User: The target is an antibiotic biosynthesis monooxygenase from a Deltaproteobacteria bacterium, and the binder is a 65-residue minibinder.

Target sequence: MPATYRAWPPWCQHRRQDGPRGRPGEASMIVIAGSVAARPERREEAIRVARTMAAATRAEAGCVTYRFSADLDDPNTLLIFEEWESEEALARHFQSPHMAAFRQALPGLLAGVPALKRYGVASATAM

Starting design: SPRVERILAELDRILQEAAKNRDDWVPAYDYVINVALPELSDEDLARLSPVAREVMAKLDEAFSF

Backbone model:
Amino acid sequence: MPATYRAWPPWCQHRRQDGPRGRPGEASMIVIAGSVAARPERREEAIRVARTMAAATRAEAGCVTYRFSADLDDPNTLLIFEEWESEEALARHFQSPHMAAFRQALPGLLAGVPALKRYGVASATAM
Amino acid sequence: SPRVERILAELDRILQEAAKNRDDWVPAYDYVINVALPELSDEDLARLSPVAREVMAKLDEAFSF
């Protein structure tokens, strides 16, 4: 049976939206970036779970980038980089079935707490 | 029910301990996701202590890939 997302209580969820706002009429892109250590003995499974999560996430409307990478200095550390077109897109992502499945699988695979940051993007220009 | 009360009390204790030590966060998150949320209603969860509710919100944010 597929994992079923169980909504967290409302008083848990609202704090994720306390970021800087873009100017009126401008798209408000959001970046999430960070790292997490996988347990060394579970690294292969952590990669499989991360790849499945990323594939499903990239198909979401409003997902610009969703990438896991291995850290060059510590291959058990996974890096994550995400770009989202809007707060609304990110909010839908957090409610998705693949996010729910990912959250259920995560604790057995991790060696420590993720270190994630959310960035409100004032501008982004290709170099 | 006695099962719900036991889980709620254990969840509250786990979250209060996690407030003091970030090393407890992965196991605390595991308990929230895989034990507590399947068993407890939103009404049950509202009975958590204020510290436990604050930590639960921080766990949600910390694991938001």
């Amino acid at each position: 049976m597929p994992a079923t997302y169980r909504a967290w209580p409302p008083w848990c969820q609202h704090r994720r939206q306390d970021g800087p706002r873009g100017r009126p009429g401008e798209a408000s892109m959001i970046v999430i970036a960070g790292s997490v250590a996988a347990r060394p003995e579970r690294r292969e499974e952590a990669i499989r779970v991360a790849r499945t999560m990323a594939a499903a996430t990239r198909a979401e409307a409003g997902c610009v980038t969703y990438r896991f990478s291995a850290d060059l200095d510590d291959p058990n550390t996974l890096l994550i980089f995400e770009e989202w077109e809007s707060e609304e897109a990110l909010a839908r992502h957090f409610q998705s079935p693949h996010m729910a499945a990912f959250r259920q699988a995560l604790p057995g695979l991790l060696a420590g707490v993720p270190a994630l940051k959310r960035y409100g993007v004032a501008s982004a220009t290709a170099m | 029910s006695p099962r719900v009360e036991r889980i709620l009390a254990e969840l509250d204790r786990i979250l209060q301990e996690a407030a003091k030590n970030r090393d407890d966060w992965v196991p605390a998150y595991d308990y929230v996701i895989n034990v507590a949320l399947p068993e407890l209603s939103d009404e049950d969860l509202a009975r958590l202590s204020p510290v436990a509710r604050e930590v639960m919100a921080k766990l949600d944010e910390a694991f938001s890939f």

How does this design sit on the target?

Reply: The structures and binding effects here all come from computation, not measurement. The binder's second helix lies across the target's W8, R103, Q104, P107 and V113, with binder N34 hydrogen bonding to the backbone of Q104. The following loop and third helix meet the target's R6 and P9. The fourth helix runs past target W8, W11 and C12, and its D60 forms salt bridges with target R16 and R103. At the tail, binder F65 sits among the target's V36, F68, I80, F102, L106, P114 and L116.

User: Is the candidate with F to K at position 65 worth pursuing for binding?

Reply: No, it is predicted to bind far worse. F65 fills a hydrophobic pocket while its backbone hydrogen bonds to the target's Y66 and H93. With lysine, the binder has no reliable placement, so there are no new contacts to compare. A flexible, charged side chain is probably a poor match for that greasy pocket.

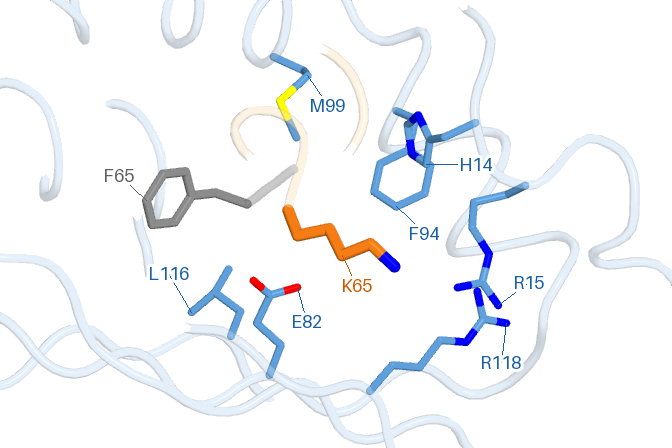
F to K at position 65, near target E82, F94, M99 and L116, with the old side chain gray, the new one orange and target residues blue. These views use one predicted model apiece and draw its polar contacts as dashes; the description keeps to bonds found in a majority of the models.

User: If you tried A to I at position 62, what would you anticipate for binding?

Reply: A predicted decline. A62, in the fourth helix, only grazes the target's V113, P114 and L116. Isoleucine rests more fully against V113 and P114, but binder W25 loses its own contact with V113. The larger side chain may crowd a surface that is already served.

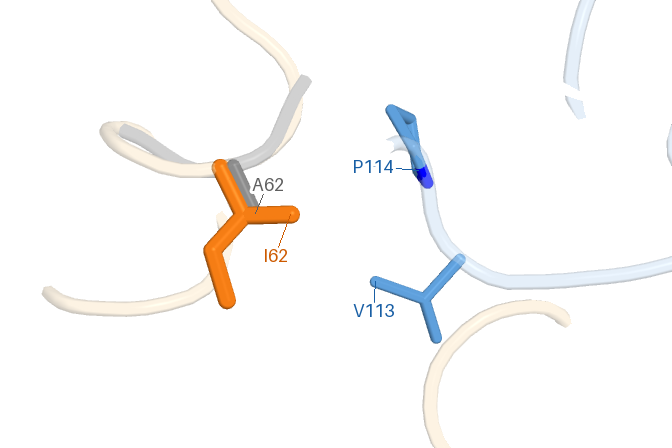
A to I at position 62, with target V113 and P114.

User: Suppose someone swaps F to H at position 65. Would that be an upgrade?

Reply: No, the prediction is a large downgrade. Histidine keeps the backbone hydrogen bonds and still touches the target's I80, F102, P114 and L116, but it no longer reaches V36, F68 or L106. Binder F63 picks up target V113 without making up the difference. Together with the lysine result, this suggests the pocket needs a large nonpolar group, which a smaller, polar ring cannot supply.

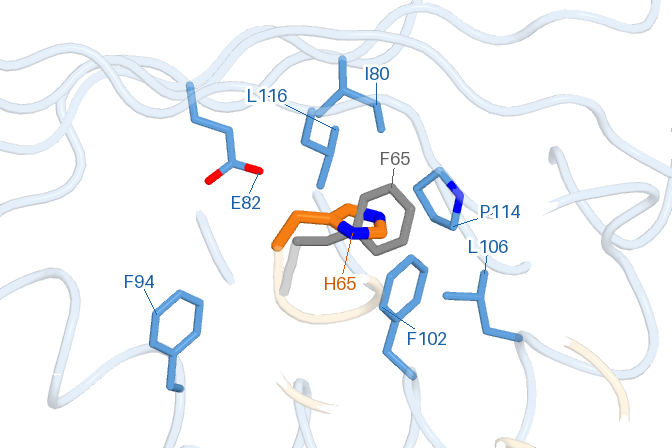
H in place of F at position 65, among target I80, F102, L106, P114 and L116.

User: Is D to K at position 30 worth pursuing?

Reply: No, it is expected to bind worse. Both side chains lie against the target's P107 from the second helix, so the contacts don't explain the drop. The charge reversal might be unfavorable near a surface that carries arginines such as target R103.

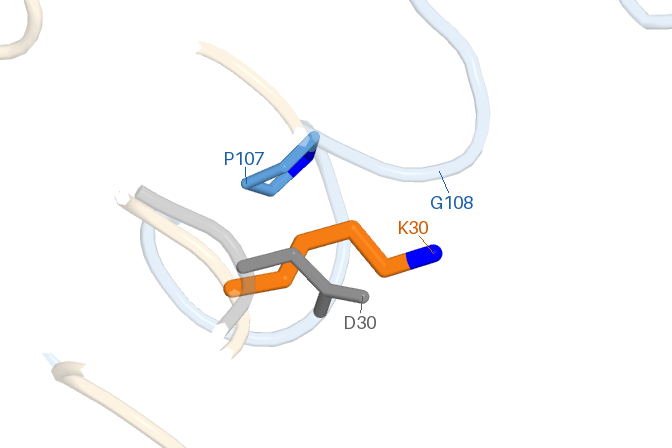
D to K at position 30, beside target P107 and G108.

User: What would you anticipate from V to L at position 32?

Reply: A predicted improvement, and this candidate becomes the working design. Valine and leucine both touch the target's W8 from the second helix. Elsewhere, binder N34 now nestles against target Q104, while binder S64 loses its hydrogen bond to target R103. Leucine favors helices more than valine does and may steady this segment, though the contacts alone don't settle the cause.

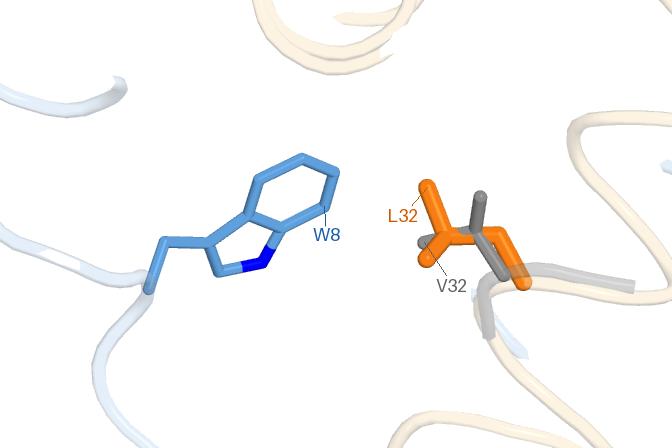
V to L at position 32, next to target W8.

User: Would swapping A to E at position 57 be an upgrade on that?

Reply: Yes, a predicted upgrade, so the working design now carries both L32 and E57. A57, in the fourth helix, rests on the target's C12, whereas glutamate only brushes W11, C12 and R15. The gains appear nearby: binder D60 meets target C12, binder F63 meets target V113, and binder S64 recovers its hydrogen bond to target R103. The end of the binder may simply be seated better.

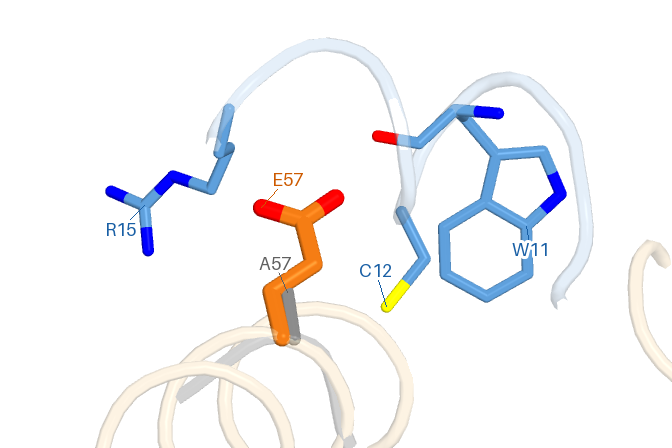
A to E at position 57, with target W11, C12 and R15.

User: Is F to M at position 63 worth pursuing?

Reply: Not for binding, which is predicted to be about the same, so F63 stays. At the end of the fourth helix, methionine covers the target's L110, V113 and P114 just as phenylalanine does. Binder V26 gains target L110, and binder L37 loses target W8. This patch seems to accept nonpolar bulk with or without a ring.

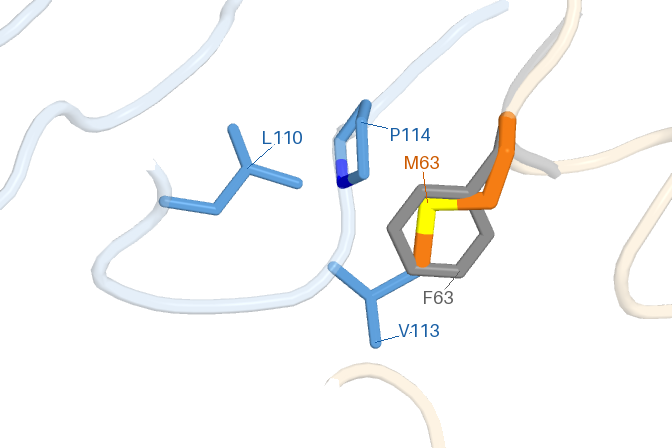
F to M at position 63, against target L110, V113 and P114.

User: If you tried Y to F at position 29, what would you expect?

Reply: Essentially no change in predicted binding, and Y29 stays. Without the hydroxyl, this second-helix ring still lies on the target's R103 and P107, and it also reaches W8. Binder D60 and F63 gain backbone hydrogen bonds to target R103, but F63 comes away from target L110 and V113. These shifts may cancel, and the hydroxyl appears dispensable.

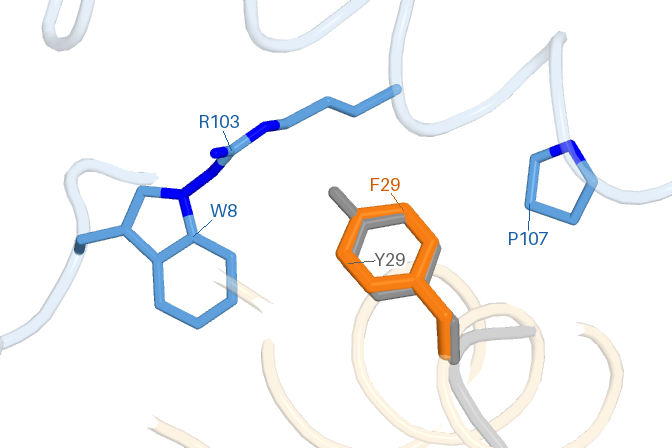
Y to F at position 29, with target W8, R103 and P107.

User: Suppose E to F goes in at position 57. Is that an upgrade?

Reply: No, more of a wash in the prediction, so E57 is kept. Phenylalanine trades glutamate's light contacts for a place against the target's W8, while binder I33 loses W8 and binder D60 loses target C12. Since an uncharged ring does about as well, glutamate's advantage over alanine probably doesn't depend on its charge.

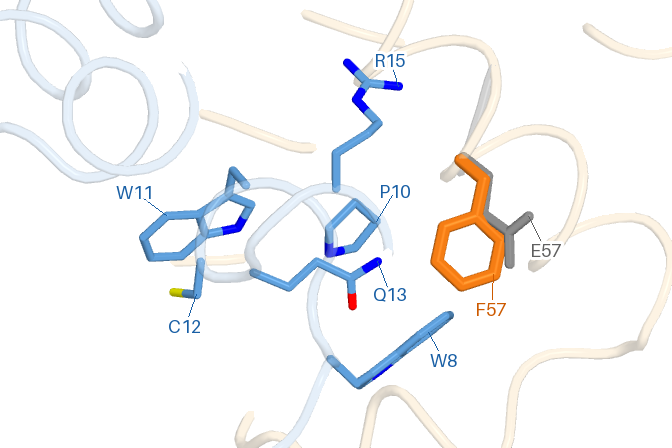
E to F at position 57, near target W8, W11, C12 and R15.

User: Is the candidate with D to H at position 42 worth pursuing?

Reply: Not for binding, as the computed result is about level. In the working design, D42 of the third helix forms a salt bridge with the target's R6. Histidine gives that up and leans on target P9. Either the new contact compensates or the salt bridge contributes little, and D42 stays.

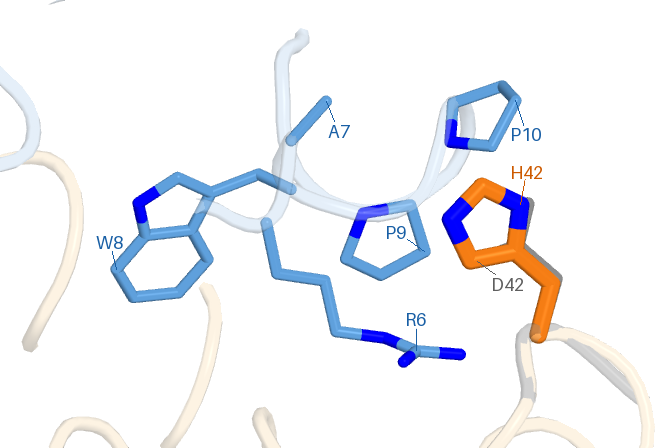
D to H at position 42, alongside target R6 through P10.

User: What outcome would you anticipate for D to H at position 60?

Reply: A decline in predicted binding. D60 touches the target's W8 and C12 and forms a salt bridge with R103. Histidine keeps W8 and C12 and adds Q13 and H14, but the salt bridge goes. Binder S64 also loses its hydrogen bond to R103, and binder F63 loses target V113. Here the charge pair seems to matter more than extra surface contact, perhaps because it holds the tail in place.

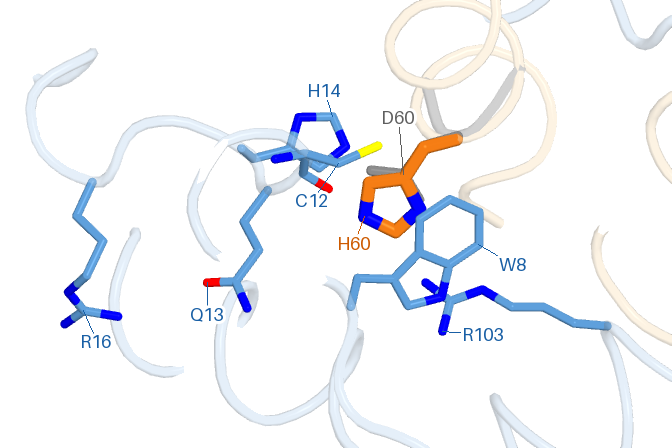
D to H at position 60, with target W8, C12, Q13, H14 and R103.

User: Would N to Q at position 34 be an upgrade?

Reply: No, a modelled downgrade. N34, in the second helix, both hydrogen bonds to the backbone of target Q104 and fits snugly against that residue. Glutamine preserves the bond but loses the close fit, suggesting that its extra methylene makes it too long for the spot.

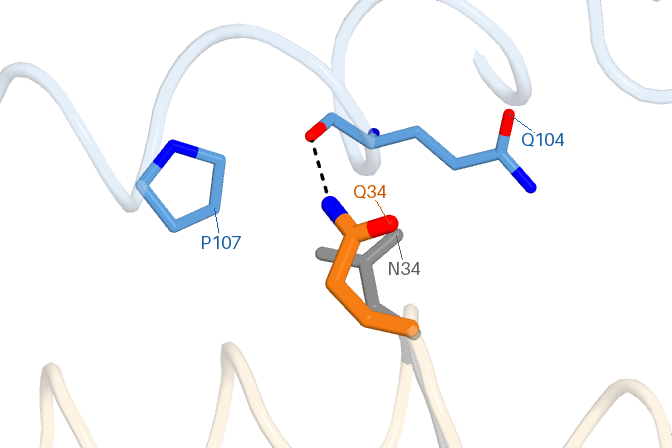
N to Q at position 34, beside target Q104 and P107.

User: Is N to M at position 34 worth pursuing?

Reply: No, it is predicted to bind far worse. Methionine touches target Q104 but cannot replace the amide's hydrogen bond, and the binder shifts on the target. Binder L37 loses its backbone hydrogen bond to target R6, and binder R53 and D60 come off target W11 and C12, respectively. Asparagine's short amide may set the binder's position by bonding and fitting at once.

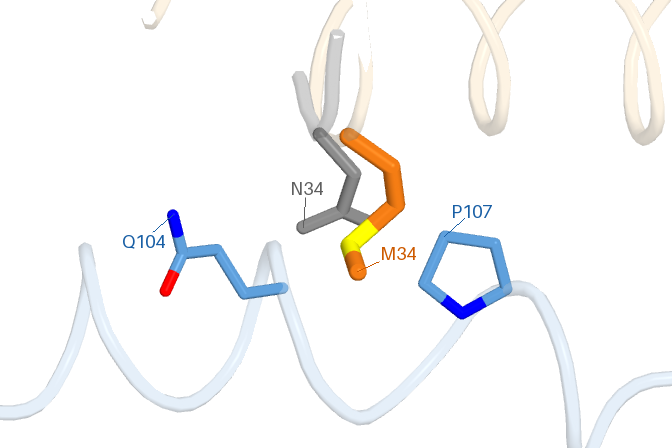
N to M at position 34, beside target Q104 and P107.

User: If you tried L to E at position 40, what would you anticipate?

Reply: A large predicted decline. L40 lies in the loop after the second helix and hydrogen bonds to the target's R6 through its backbone. With glutamate, no dependable binding arrangement emerges. Losing a side chain need not break a backbone bond, so the contacts don't explain this directly. Leucine may support the binder's own fold and hold the loop in shape.

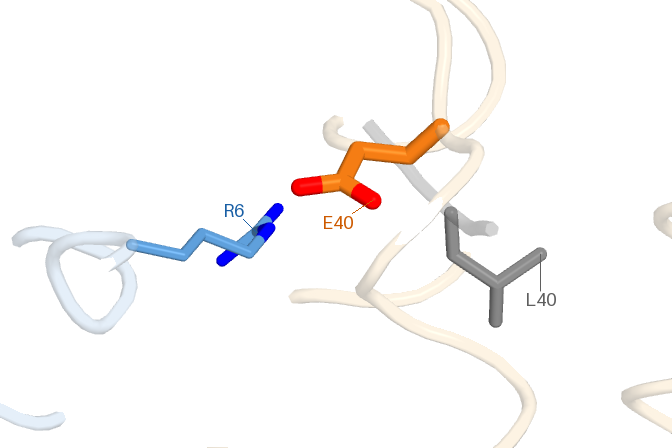
L to E at position 40, laid onto the working design's pose near target R6.

User: Suppose D to K at position 30 goes in again, now alongside L32 and E57. Would that be an upgrade?

Reply: No, a large downgrade is predicted. Lysine keeps the contact with target P107 and extends to G108, but binder N34 loses both its hydrogen bond and its fit against target Q104, and binder F63 loses target V113. Lysine fares worse in both backgrounds, and here it may also unseat its neighbor one helical turn away.

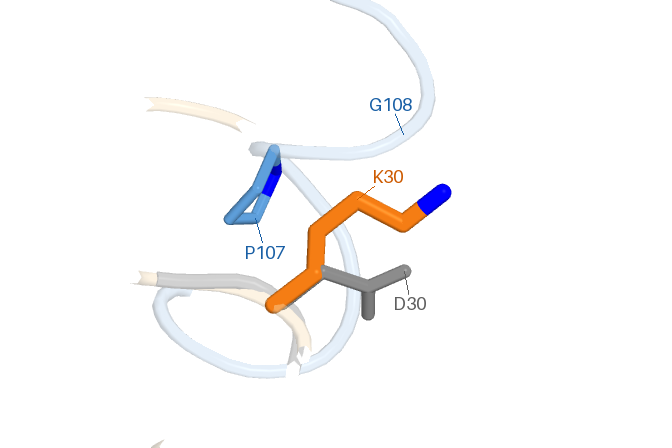
D to K at position 30 in the design carrying L32 and E57, with target P107 and G108.

User: Is S to I at position 64 worth pursuing?

Reply: No, it is expected to bind far worse. S64, in the tail, touches the target's F94 and hydrogen bonds to R103. Isoleucine contacts F94, M99 and R103, but has no hydroxyl for that bond, and binder R53 loses target W11. The starting design improves with L32 even as this bond disappears, so the bond alone is unlikely to explain such a drop. Branched bulk next to binder F65 may also be hard to accommodate.

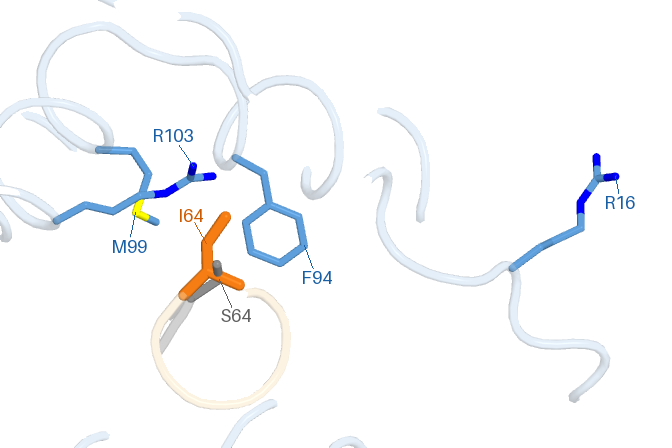
S to I at position 64, with target R16, F94, M99 and R103.

User: Which design comes out best overall?

Reply: The one with V to L at position 32 and A to E at position 57. It is predicted to bind better than the starting design, and its interface is modelled with confidence. Neither edited residue is a main contact in that final structure, so their benefit may be indirect.

Final design: SPRVERILAELDRILQEAAKNRDDWVPAYDYLINVALPELSDEDLARLSPVAREVMEKLDEAFSF

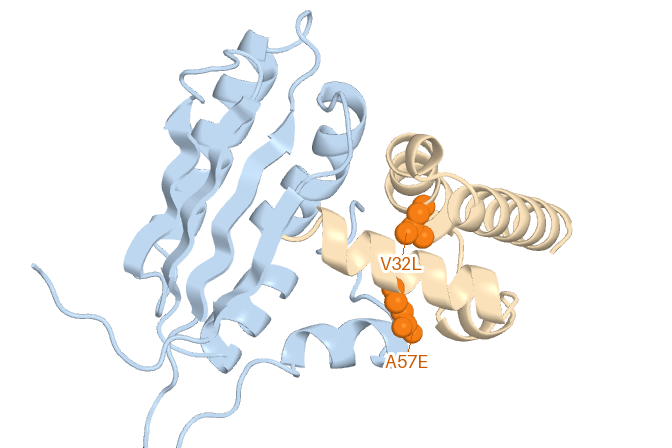
The whole final complex, with the target pale blue, the binder pale orange and the side chains that differ from the start as orange spheres.

User: What does this target want from a binder?

Reply: The predictions favor phenylalanine at binder position 65, filling the target's hydrophobic pocket, with a small polar serine at 64 and an aspartate at 60 engaging target R103. They also favor asparagine at 34 against target Q104, aspartate at 30, alanine at 62, and leucine at 32 and 40. There is more freedom at binder position 63 (F or M), 29 (Y or F), 42 (D or H) and 57 (E or F).

The edits to avoid, by these predictions, are polar or charged side chains at 65, lysine at 30, glutamate at 40, histidine at 60, longer side chains at 34, and branched bulk at 62 or 64. Touching more of the target does not by itself improve predicted binding, especially when it costs a well-placed polar interaction or a neighbor's contact.